Designing an antibody against a Chloroflexota peptidase A2 domain

The surface this antibody Fv covers is a patch of strands, loops and a little helix, with both charged and hydrophobic side chains. It belongs to a peptidase A2 domain-containing protein from Chloroflexota. Every structure and binding outcome here is a computational prediction, not a measurement.

Target sequence: MPNYDAERFDPPAPFAQLSLRHPINRQRTTNVFMLLDSGADATLIPRKALSSLELEVDASQVYELLAFDGTVSYAFPVQPDLIFLNRVFHGRYLVIEAEWGVFGRDILDFVPVVLNGPALTWHEFRQTS

Starting design: VH: EVQLLESGGDLIQPGGSLRLSCAASGVTLSDDYMSWVRQAPGKGLEWVSIIYTSGSTTYADSVKGRFTISRDNSKNTLYLQMHSLRAEDTAVYYCARPFNPDNGEVWGKGTTVTVSS VL: DIVMTQSPSFLSASVGDRVTITCRASQGIESIVAWYQQKPGKAPKLLIQAASNLVSGVPSRFSGSGSGTEFTLTISSLQPEDFATYYCQQEYSTPDTFGQGTKVEIK

Predicted complex (target, then binder):
């Protein structure tokens, strides 16, 4: 079971590692790190993770991001394949200038996860057969 | 709720041309990539072409230069323009949207193209 | 191109039997494999993605496993509605390719 990350976060937070993939040529970048955040509407991708893929954002559209404190910032959409828990997601995500990204409800509503704060672990919920 | 409906399949002579259409409802075609997959009578599935959200396209070697995939976002319709048809192009043609967490994977019912003299 | 080879090509089984279909990839493809069911005259239906992830609404008697080059689809207790042709598909490398199919007949 993946551990919460205690190096970047105090208190520790549920932090996932995944891969992104260029949707056309299938080139990958690994070691993309994402905070599990059911409070976020949308999944946010760090720009640095995309630079090695040579995947361009859709600059014709801009989205407004509203932080919890009311601070507003802007982001452009991008469509990498997202490979998480051996699943390939073909979605539309927003690019941010940050060291790690955020898994929002656009992904978390379709991947059942268990956050075990007392154990500082998280895992995919799987029905036992 | 989400449907893909192919049309335009016909009986045609070798060397002929045909355009297939795939009308979508309950889903926006421009939000994800779309594909054509075919199945010859009594045979397995064969990928034909993909159009990506950027408008970039890819084709199977067997159809490259003869088939063109395109999309009309105002009509929410996918097309496959086929030229220089051969007997081996005889198949049921499906349009498909790949798996998407919001809607799952969607296939049309297929349209039949028969190429014979 | 990545060749996907299914085994067996054809099988006949009784209601209640456990059925296993194998798919072998010509190179390592991690777990980026889907399984499809196709009934006569119908479009294919996705059963499993990522080798083992059961699609919502698919009966729990279907399961998948494997990674690398060897993958299996298992039907734990075959039902009359499960007669169909089953295909594996890789989405690891372009072009996406399908196995040749496994036809399952029910006695």
């Amino acid at each position: 079971m993946p551990n919460y990350d205690a190096e970047r976060f105090d208190p520790p937070a549920p932090f996932a590692q995944l891969s992104l993939r260029h949707p056309i040529n299938r080139q990958r970048t690994t070691n993309v790190f994402m905070l599990l955040d059911s409070g976020a509407d949308a999944t946010l991708i760090p720009r640095k993770a995309l630079s090695s893929l040579e995947l361009e954002v859709d600059a014709s559209q801009v989205y407004e991001l509203l932080a919890f404190d009311g601070t507003v910032s802007y982001a452009f959409p991008v469509q990498p394949d997202l490979i998480f828990l051996n699943r390939v997601f073909h979605g539309r995500y927003l690019v941010i200038e940050a060291e790690w990204g955020v898994f929002g409800r656009d992904i978390l509503d379709f991947v059942p996860v268990v956050l075990n704060g007392p154990a500082l672990t998280w895992h995919e919920f799987r029905q036992t057969s | 709720e989400v449907q893909l409906l192919e049309s335009g399949g016909d009986l045609i002579q070798p060397g002929g041309s045909l355009r297939l259409s795939c009308a979508a409802s309950g889903v926006t075609l421009s939000d994800d990539y779309m594909s054509w997959v075919r199945q010859a009578p009594g045979k397995g599935l064969e990928w034909v072409s993909i159009i990506y959200t950027s408008g970039s396209t890819t084709y199977a070697d067997s159809v490259k230069g003869r088939f063109t995939i395109s999309r009309d976002n105002s009509k929410n319709t996918l097309y496959l323009q086929m030229h220089s048809l051969r007997a081996e192009d005889t198949a049921v043609y499906y349009c498909a949207r790949p798996f998407n967490p919001d809607n799952g994977e969607v296939w049309g019912k297929g349209t039949t193209v028969t190429v014979s003299s | 191109d990545i060749v996907m080879t299914q085994s067996p090509s054809f099988l006949s089984a009784s209601v209640g039997d456990r059925v296993t279909i194998t798919c072998r990839a010509s190179q390592g493809i991690e777990s980026i494999v889907a399984w499809y069911q196709q009934k006569p005259g119908k479009a294919p239906k996705l059963l499993i993605q990522a080798a083992s992830n059961l699609v919502s609404g698919v009966p729990s008697r279907f399961s998948g496993s494997g990674s690398g080059t060897e993958f299996t689809l298992t039907i734990s207790s075959l039902q009359p509605e499960d007669f169909a042709t089953y295909y594996c598909q890789q989405e690891y490398s372009t072009p996406d390719t399908f196995g040749q199919g496994t036809k399952v007949e029910i006695k």

Numbering runs sequentially along each chain and follows no antibody scheme. Binder residues are marked heavy-chain or light-chain. Each step edits the baseline, the best design so far. The first baseline is the starting design, which has no reliable predicted pose.

1. What does heavy-chain N100Y + P101M do in CDR-H3? The pair is predicted to boost binding and becomes the baseline. A defined pose appears, with heavy-chain Y100 against target H90 and G91, and heavy-chain M101 against target F89 and F110. A broad ring and a flexible nonpolar chain plausibly suit this aromatic patch, though their effects cannot be separated.

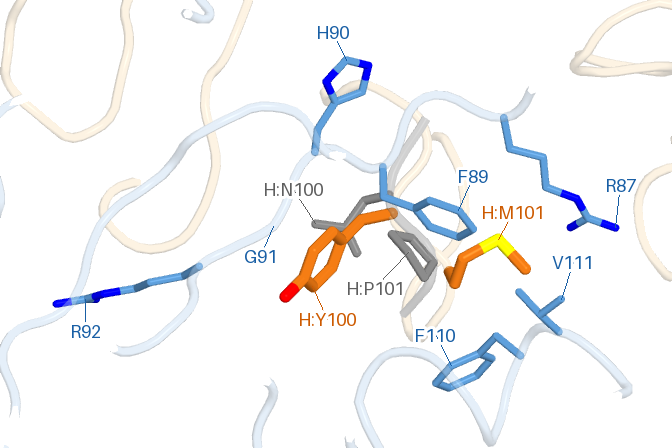
Heavy-chain N100Y + P101M near target F89, H90, G91 and F110, with old side chains gray, new ones orange and target residues blue, as in all close-ups. Here and below, any dashes link polar atoms that lie close in one sampled model; the text counts only contacts that most of the models share.

2. How does light-chain I32T + Y92R fare? It is predicted to diminish binding sharply and is dropped. Light-chain I32 rests on target V88, while light-chain Y92 grazes target R21, R26 and R28. The variant has no dependable pose, perhaps because threonine offers less hydrophobic surface or because the new arginine faces like charges.

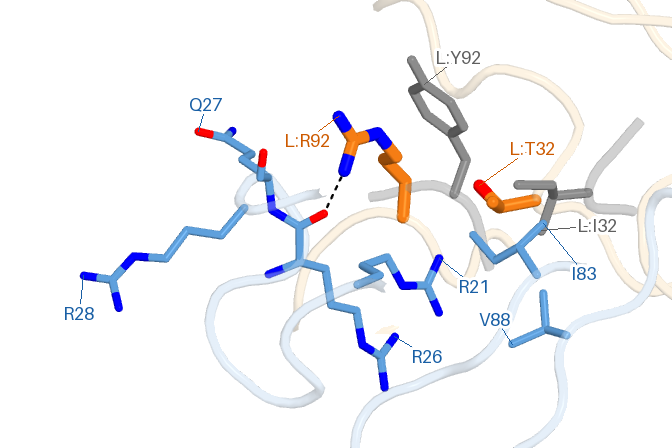
Light-chain I32T + Y92R near target R21, R26, R28 and V88.

3. What follows from heavy-chain Y33S + light-chain T94D? Predicted binding is greatly diminished, so the baseline stays. Heavy-chain Y33 lies against target H90, and light-chain T94 hydrogen-bonds to the backbone of target I24. Serine cannot replace a ring's surface, and aspartate cannot normally donate a hydrogen bond. Either could explain why the pose becomes uncertain.

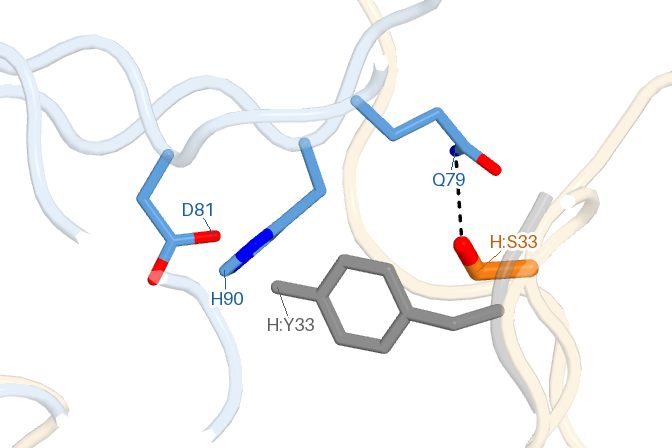
Heavy-chain Y33S near target Q79, D81 and H90.

4. What about heavy-chain Y33S + Y52T with light-chain I32M + D96N? The set is predicted to diminish binding severely and is discarded. Besides altering the contacts with target H90 and V88, it removes heavy-chain Y52, which covers target P23 and I24 and hydrogen-bonds to the P23 backbone. It also neutralizes light-chain D96, the salt-bridge partner of target R26. No clear pose remains, and no single edit can be blamed.

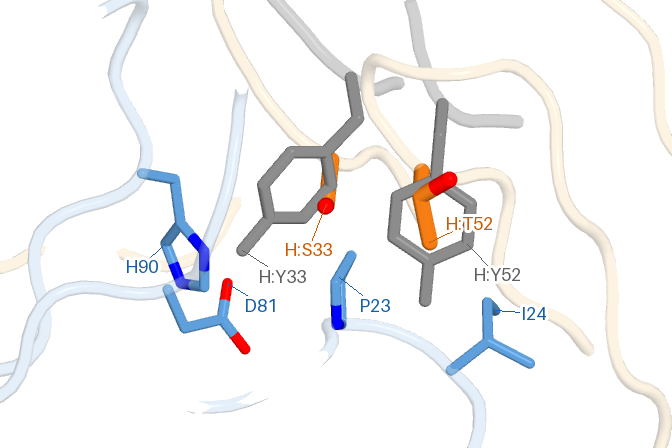
Heavy-chain Y33S + Y52T near target P23, I24, D81 and H90.

5. How does heavy-chain Y33N combine with light-chain A50L + T94D? A large drop in binding is predicted, and the baseline holds. Light-chain A50, in CDR-L2, fits against target N86 and R87, where leucine may be too bulky. The variant, which cannot be placed reliably, also gives up the heavy-chain Y33 ring and repeats light-chain T94D, so crowding is only one possibility.

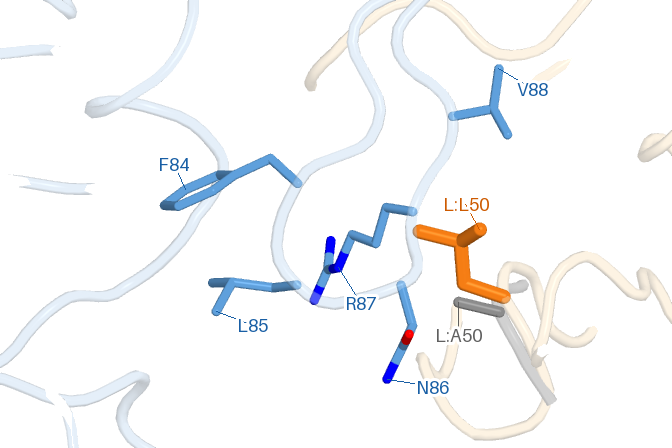
Light-chain A50L, overlaid on the baseline's pose, near target N86, R87 and V88.

6. What comes of heavy-chain T53L with light-chain I32T + E91D + S93R? These edits are predicted to diminish binding and are not kept. Heavy-chain T53 hydrogen-bonds to target Q79, which leucine's side chain cannot do. Light-chain E91 forms a salt bridge with target R21 and a hydrogen bond with H90, and aspartate has less reach. Light-chain S93R adds positive charge near target R26. Any of these, or light-chain I32T, might leave the pose unresolved.

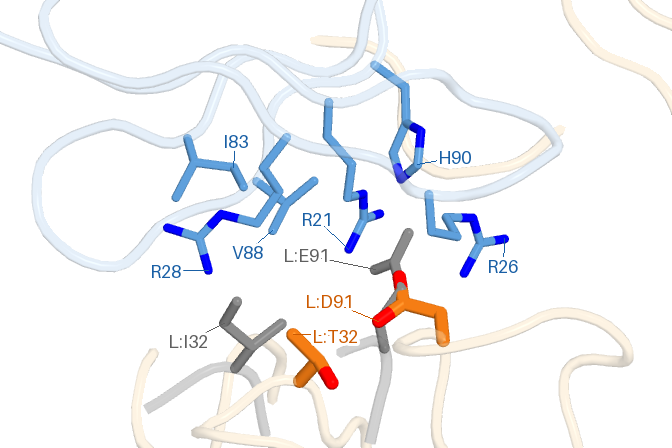
Light-chain I32T + E91D near target R21, R26, V88 and H90.

7. What happens with heavy-chain D102S and light-chain S31G + S93G + T94Q? The combination is predicted to boost binding and is carried forward. The backbones of light-chain G31 and G93 now hydrogen-bond to target N86 and R26 respectively, possibly because glycine allows a closer approach. Light-chain Q94 keeps the bond to the target I24 backbone and adds contact with R26. Heavy-chain S102 touches target F110 less than aspartate did, but takes a charge away from that nonpolar ring.

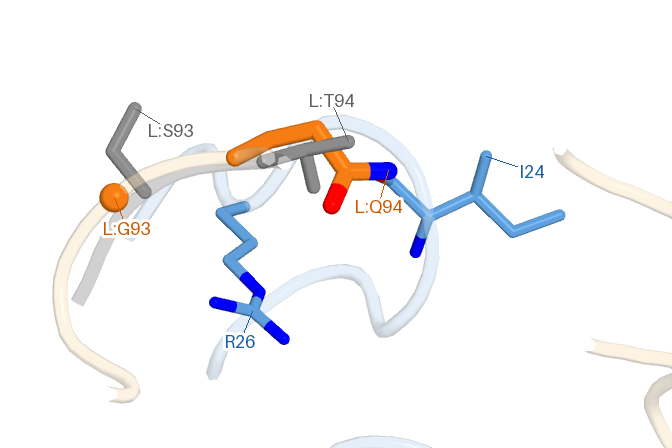
Light-chain S93G + T94Q near target I24 and R26.

8. Where does heavy-chain N103W with light-chain I32D + G93A lead? It is predicted to diminish binding markedly, and the baseline is unchanged. Heavy-chain N103 sits against target F110, where tryptophan may not fit. Light-chain I32, now against target N86, trades a hydrophobic side chain for a charge, and a methyl on light-chain G93 could disturb its bond to target R26. With no trustworthy pose, these remain guesses.

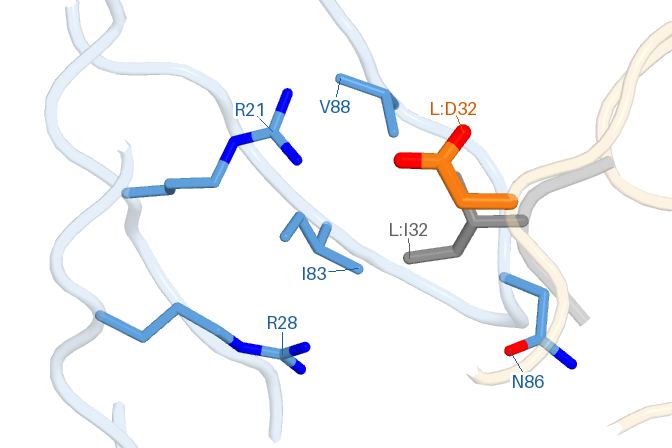
Light-chain I32D, overlaid on the baseline's pose, near target I83, N86 and V88.

9. What is the effect of light-chain N53D + E91T + P95H? Binding is predicted to get a boost, making this the baseline. Light-chain D53 turns a faint contact into a salt bridge with target R87 and also meets R126, despite lying near the negative E124. Light-chain T91 keeps a backbone bond to target R21 but loses glutamate's contacts with R26, V88 and H90. Light-chain H95 brushes target R26, and light-chain Y92 settles on target R28. The new charge pair may outweigh the losses.

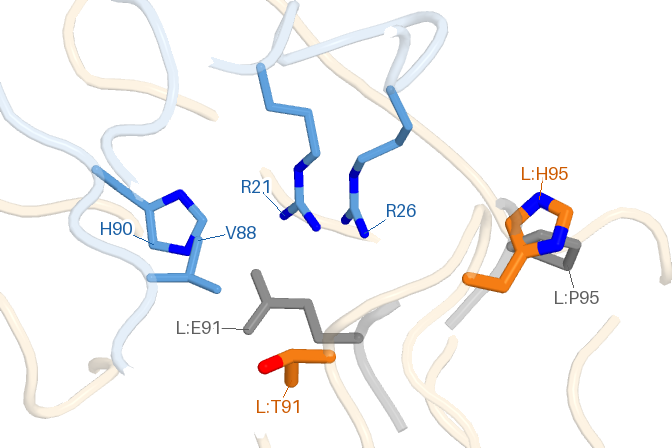
Light-chain E91T + P95H near target R21, R26, V88 and H90.

10. How does CDR-L3 respond to light-chain T91I + Y92D + D96W? The trio is predicted to diminish binding steeply and is set aside. Light-chain T91 and Y92 both bond to target R21 through their backbones, but no firm pose shows whether those bonds survive. The edits remove the ring on target R28 and the salt bridge to R26. An acid elsewhere in the loop apparently does not compensate.

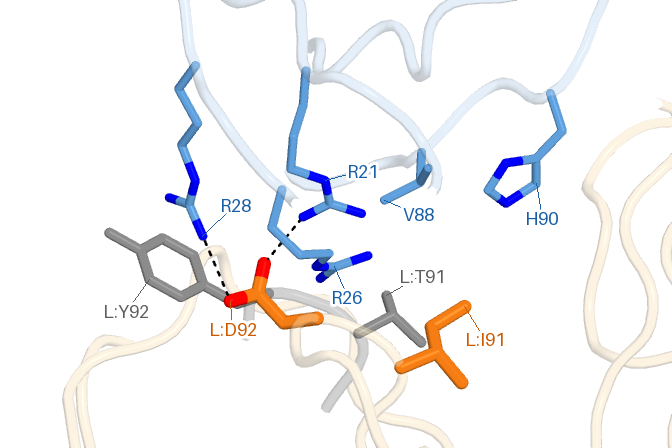
Light-chain T91I + Y92D near target R21, R26 and R28.

11. What does heavy-chain S56V + light-chain D96W bring? Predicted binding diminishes greatly, so neither edit is kept. Heavy-chain S56 touches target I24, a reasonable neighbor for valine, yet the pose is lost. The likelier cause is losing the salt bridge from light-chain D96 to target R26, as in steps 4 and 10, although that loss is never tested alone.

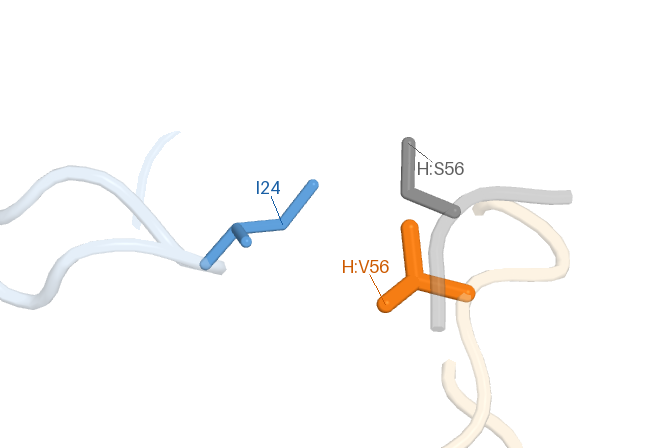
Heavy-chain S56V near target I24.

12. How does heavy-chain P98K + N103P with light-chain V55Q turn out? It is predicted to boost binding and becomes the baseline. None of the replaced residues has a steady target contact at this stage. Afterward, heavy-chain K98 skims target H90, heavy-chain P103 skims target F110, and light-chain Q55 remains out of contact. Heavy-chain Y100 regains its packing on target H90. These small changes explain little, though relocating a proline may reshape CDR-H3.

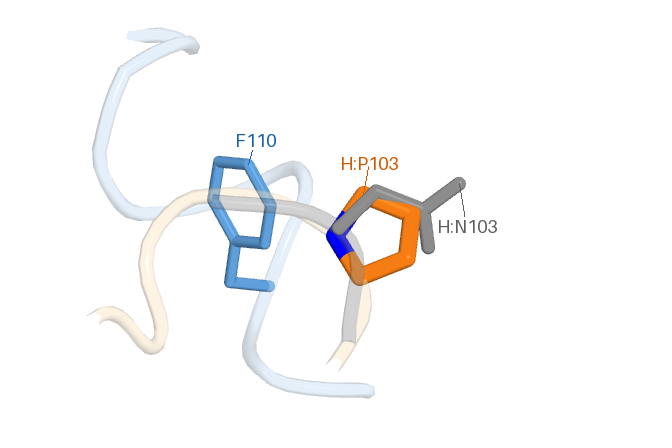
Heavy-chain N103P near target F110.

13. What changes with heavy-chain F99G + E105D? The pair is predicted to boost binding and is retained. Neither old residue holds the target steadily, nor does heavy-chain D105, but the backbone of heavy-chain G99 now hydrogen-bonds to target H90. Heavy-chain Y33 gains a bond to target D81, and heavy-chain K98 presses on H90 while nearing the like-charged target R26. Light-chain Y92 loses its bond to target R21, and light-chain Q94 its packing on R26. Glycine may let the loop seat more closely.

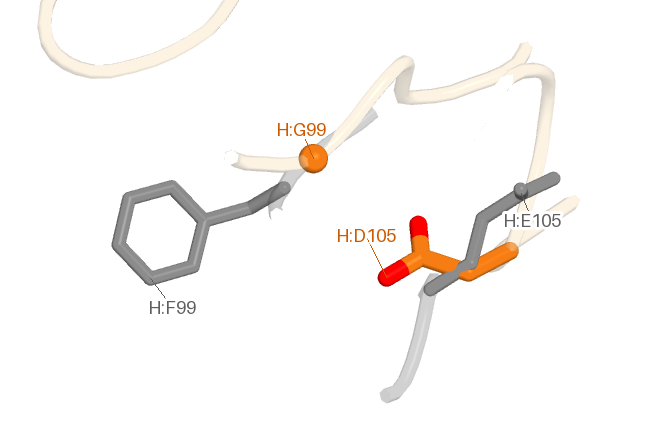
Heavy-chain F99G + E105D, with no target residue near enough to draw.

14. What results from heavy-chain Y100F with light-chain E30D + G31Y + T91I? The set is predicted to diminish binding drastically and is rejected. Heavy-chain Y100 nestles among target F89, H90, G91, D106 and F110, hydrogen-bonding to Y93 and the D106 backbone. Phenylalanine lacks the hydroxyl for those bonds. Light-chain E30D shortens the salt-bridge partner of target R28, light-chain G31Y adds bulk beside target N86, and light-chain T91I puts a nonpolar group near target R21. Without a credible pose, the cause stays open.

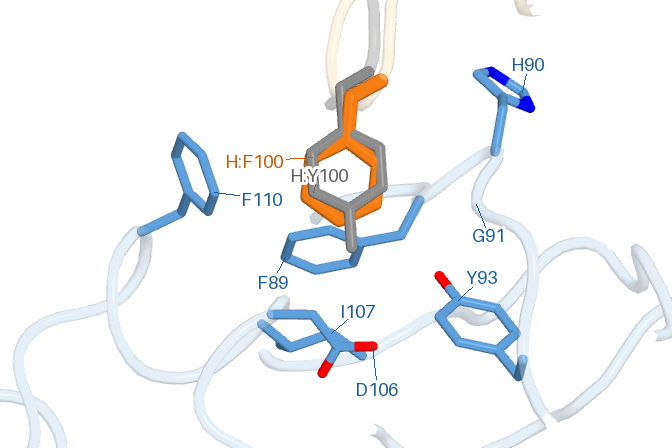
Heavy-chain Y100F near target F89, H90, Y93, D106 and F110.

15. What does light-chain G31A + T91N do? Predicted binding is essentially unchanged, and the baseline stays. Both positions keep their backbone bonds, to target N86 and R21 respectively, and the alanine adds packing on N86. Heavy-chain S102 gains bonds to target V88 and H90, and light-chain Y92 to target R21. Meanwhile, heavy-chain G99 loses its bond to H90, and heavy-chain Y100 loses its H90 packing and its bond to target Y93. Gains and losses seem to cancel.

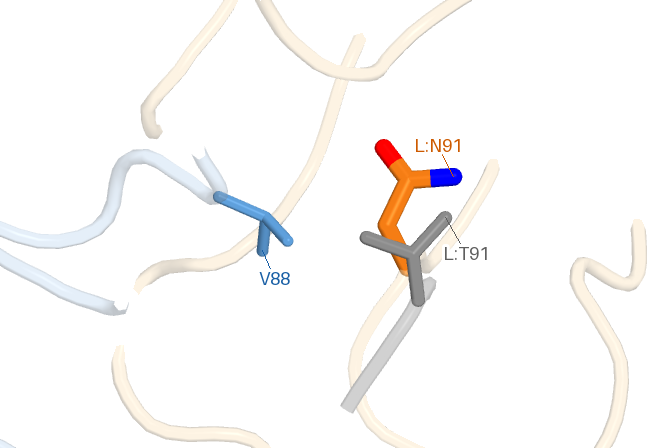
Light-chain T91N near target V88.

16. How does heavy-chain T58V + Y100T with light-chain T91K compare? It is predicted to diminish binding and is not adopted. Heavy-chain T100 keeps the backbone pairing with target H90 but none of tyrosine's other contacts, the likeliest cost. Heavy-chain V58 loosens on target I24, and heavy-chain K98 and G99 lose their hold on target H90. Light-chain K91 keeps the backbone bond to target R21, and light-chain Y92 and Q94 regain contacts with target R21 and R26. A pose survives without the tyrosine, hinting that the light-chain edits mattered in step 14.

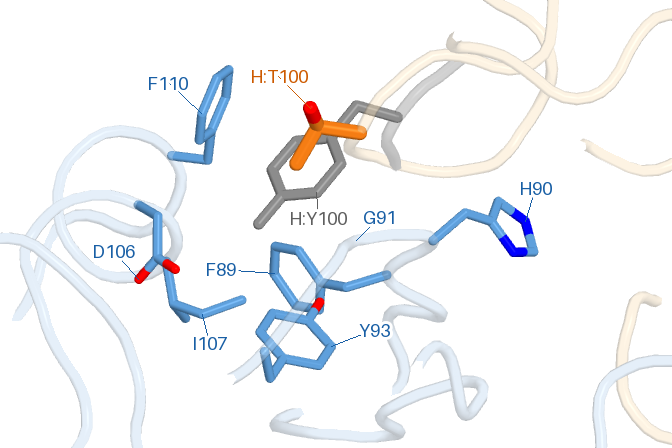
Heavy-chain Y100T near target F89, H90, Y93, D106 and F110.

The best design is the baseline from step 13, carrying the edits of steps 1, 7, 9, 12 and 13. It is predicted to bind far better than the start, with a confidently modelled interface.

Final design: VH: EVQLLESGGDLIQPGGSLRLSCAASGVTLSDDYMSWVRQAPGKGLEWVSIIYTSGSTTYADSVKGRFTISRDNSKNTLYLQMHSLRAEDTAVYYCARKGYMSPGDVWGKGTTVTVSS VL: DIVMTQSPSFLSASVGDRVTITCRASQGIEGIVAWYQQKPGKAPKLLIQAASDLQSGVPSRFSGSGSGTEFTLTISSLQPEDFATYYCQQTYGQHDTFGQGTKVEIK

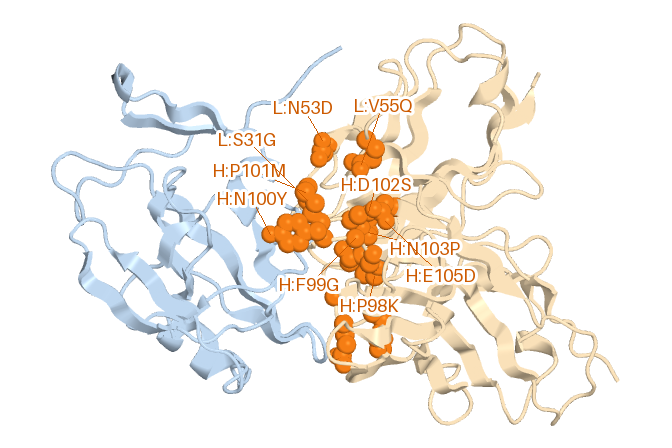
The whole final complex, with the target pale blue, the binder pale orange and side chains that differ from the start as orange spheres.

What does this target want from a binder? Since edits always come in groups, the evidence for any one position is indirect. The predictions favor tyrosine at heavy-chain 100 and methionine at heavy-chain 101 on the patch around target F89, H90 and F110, with glycine at heavy-chain 99. Heavy-chain Y33 and Y52 cover target P23, I24 and H90, combining ring packing with hydrogen bonds, while heavy-chain T53 supplies a hydroxyl for target Q79.

For the target's arginines, the predictions favor acids at light-chain 30, 53 and 96, facing R28, R87 and R26 respectively, with the light-chain Y92 ring on R28. Around target N86 they favor small residues at light-chain 31 and 50 and isoleucine at light-chain 32. Glycine suits light-chain 93, and threonine or asparagine suits light-chain 91. They argue against shrinking the interface tyrosines, removing light-chain D96, crowding the small positions, or adding positive charge to CDR-L3 beside the target's arginines.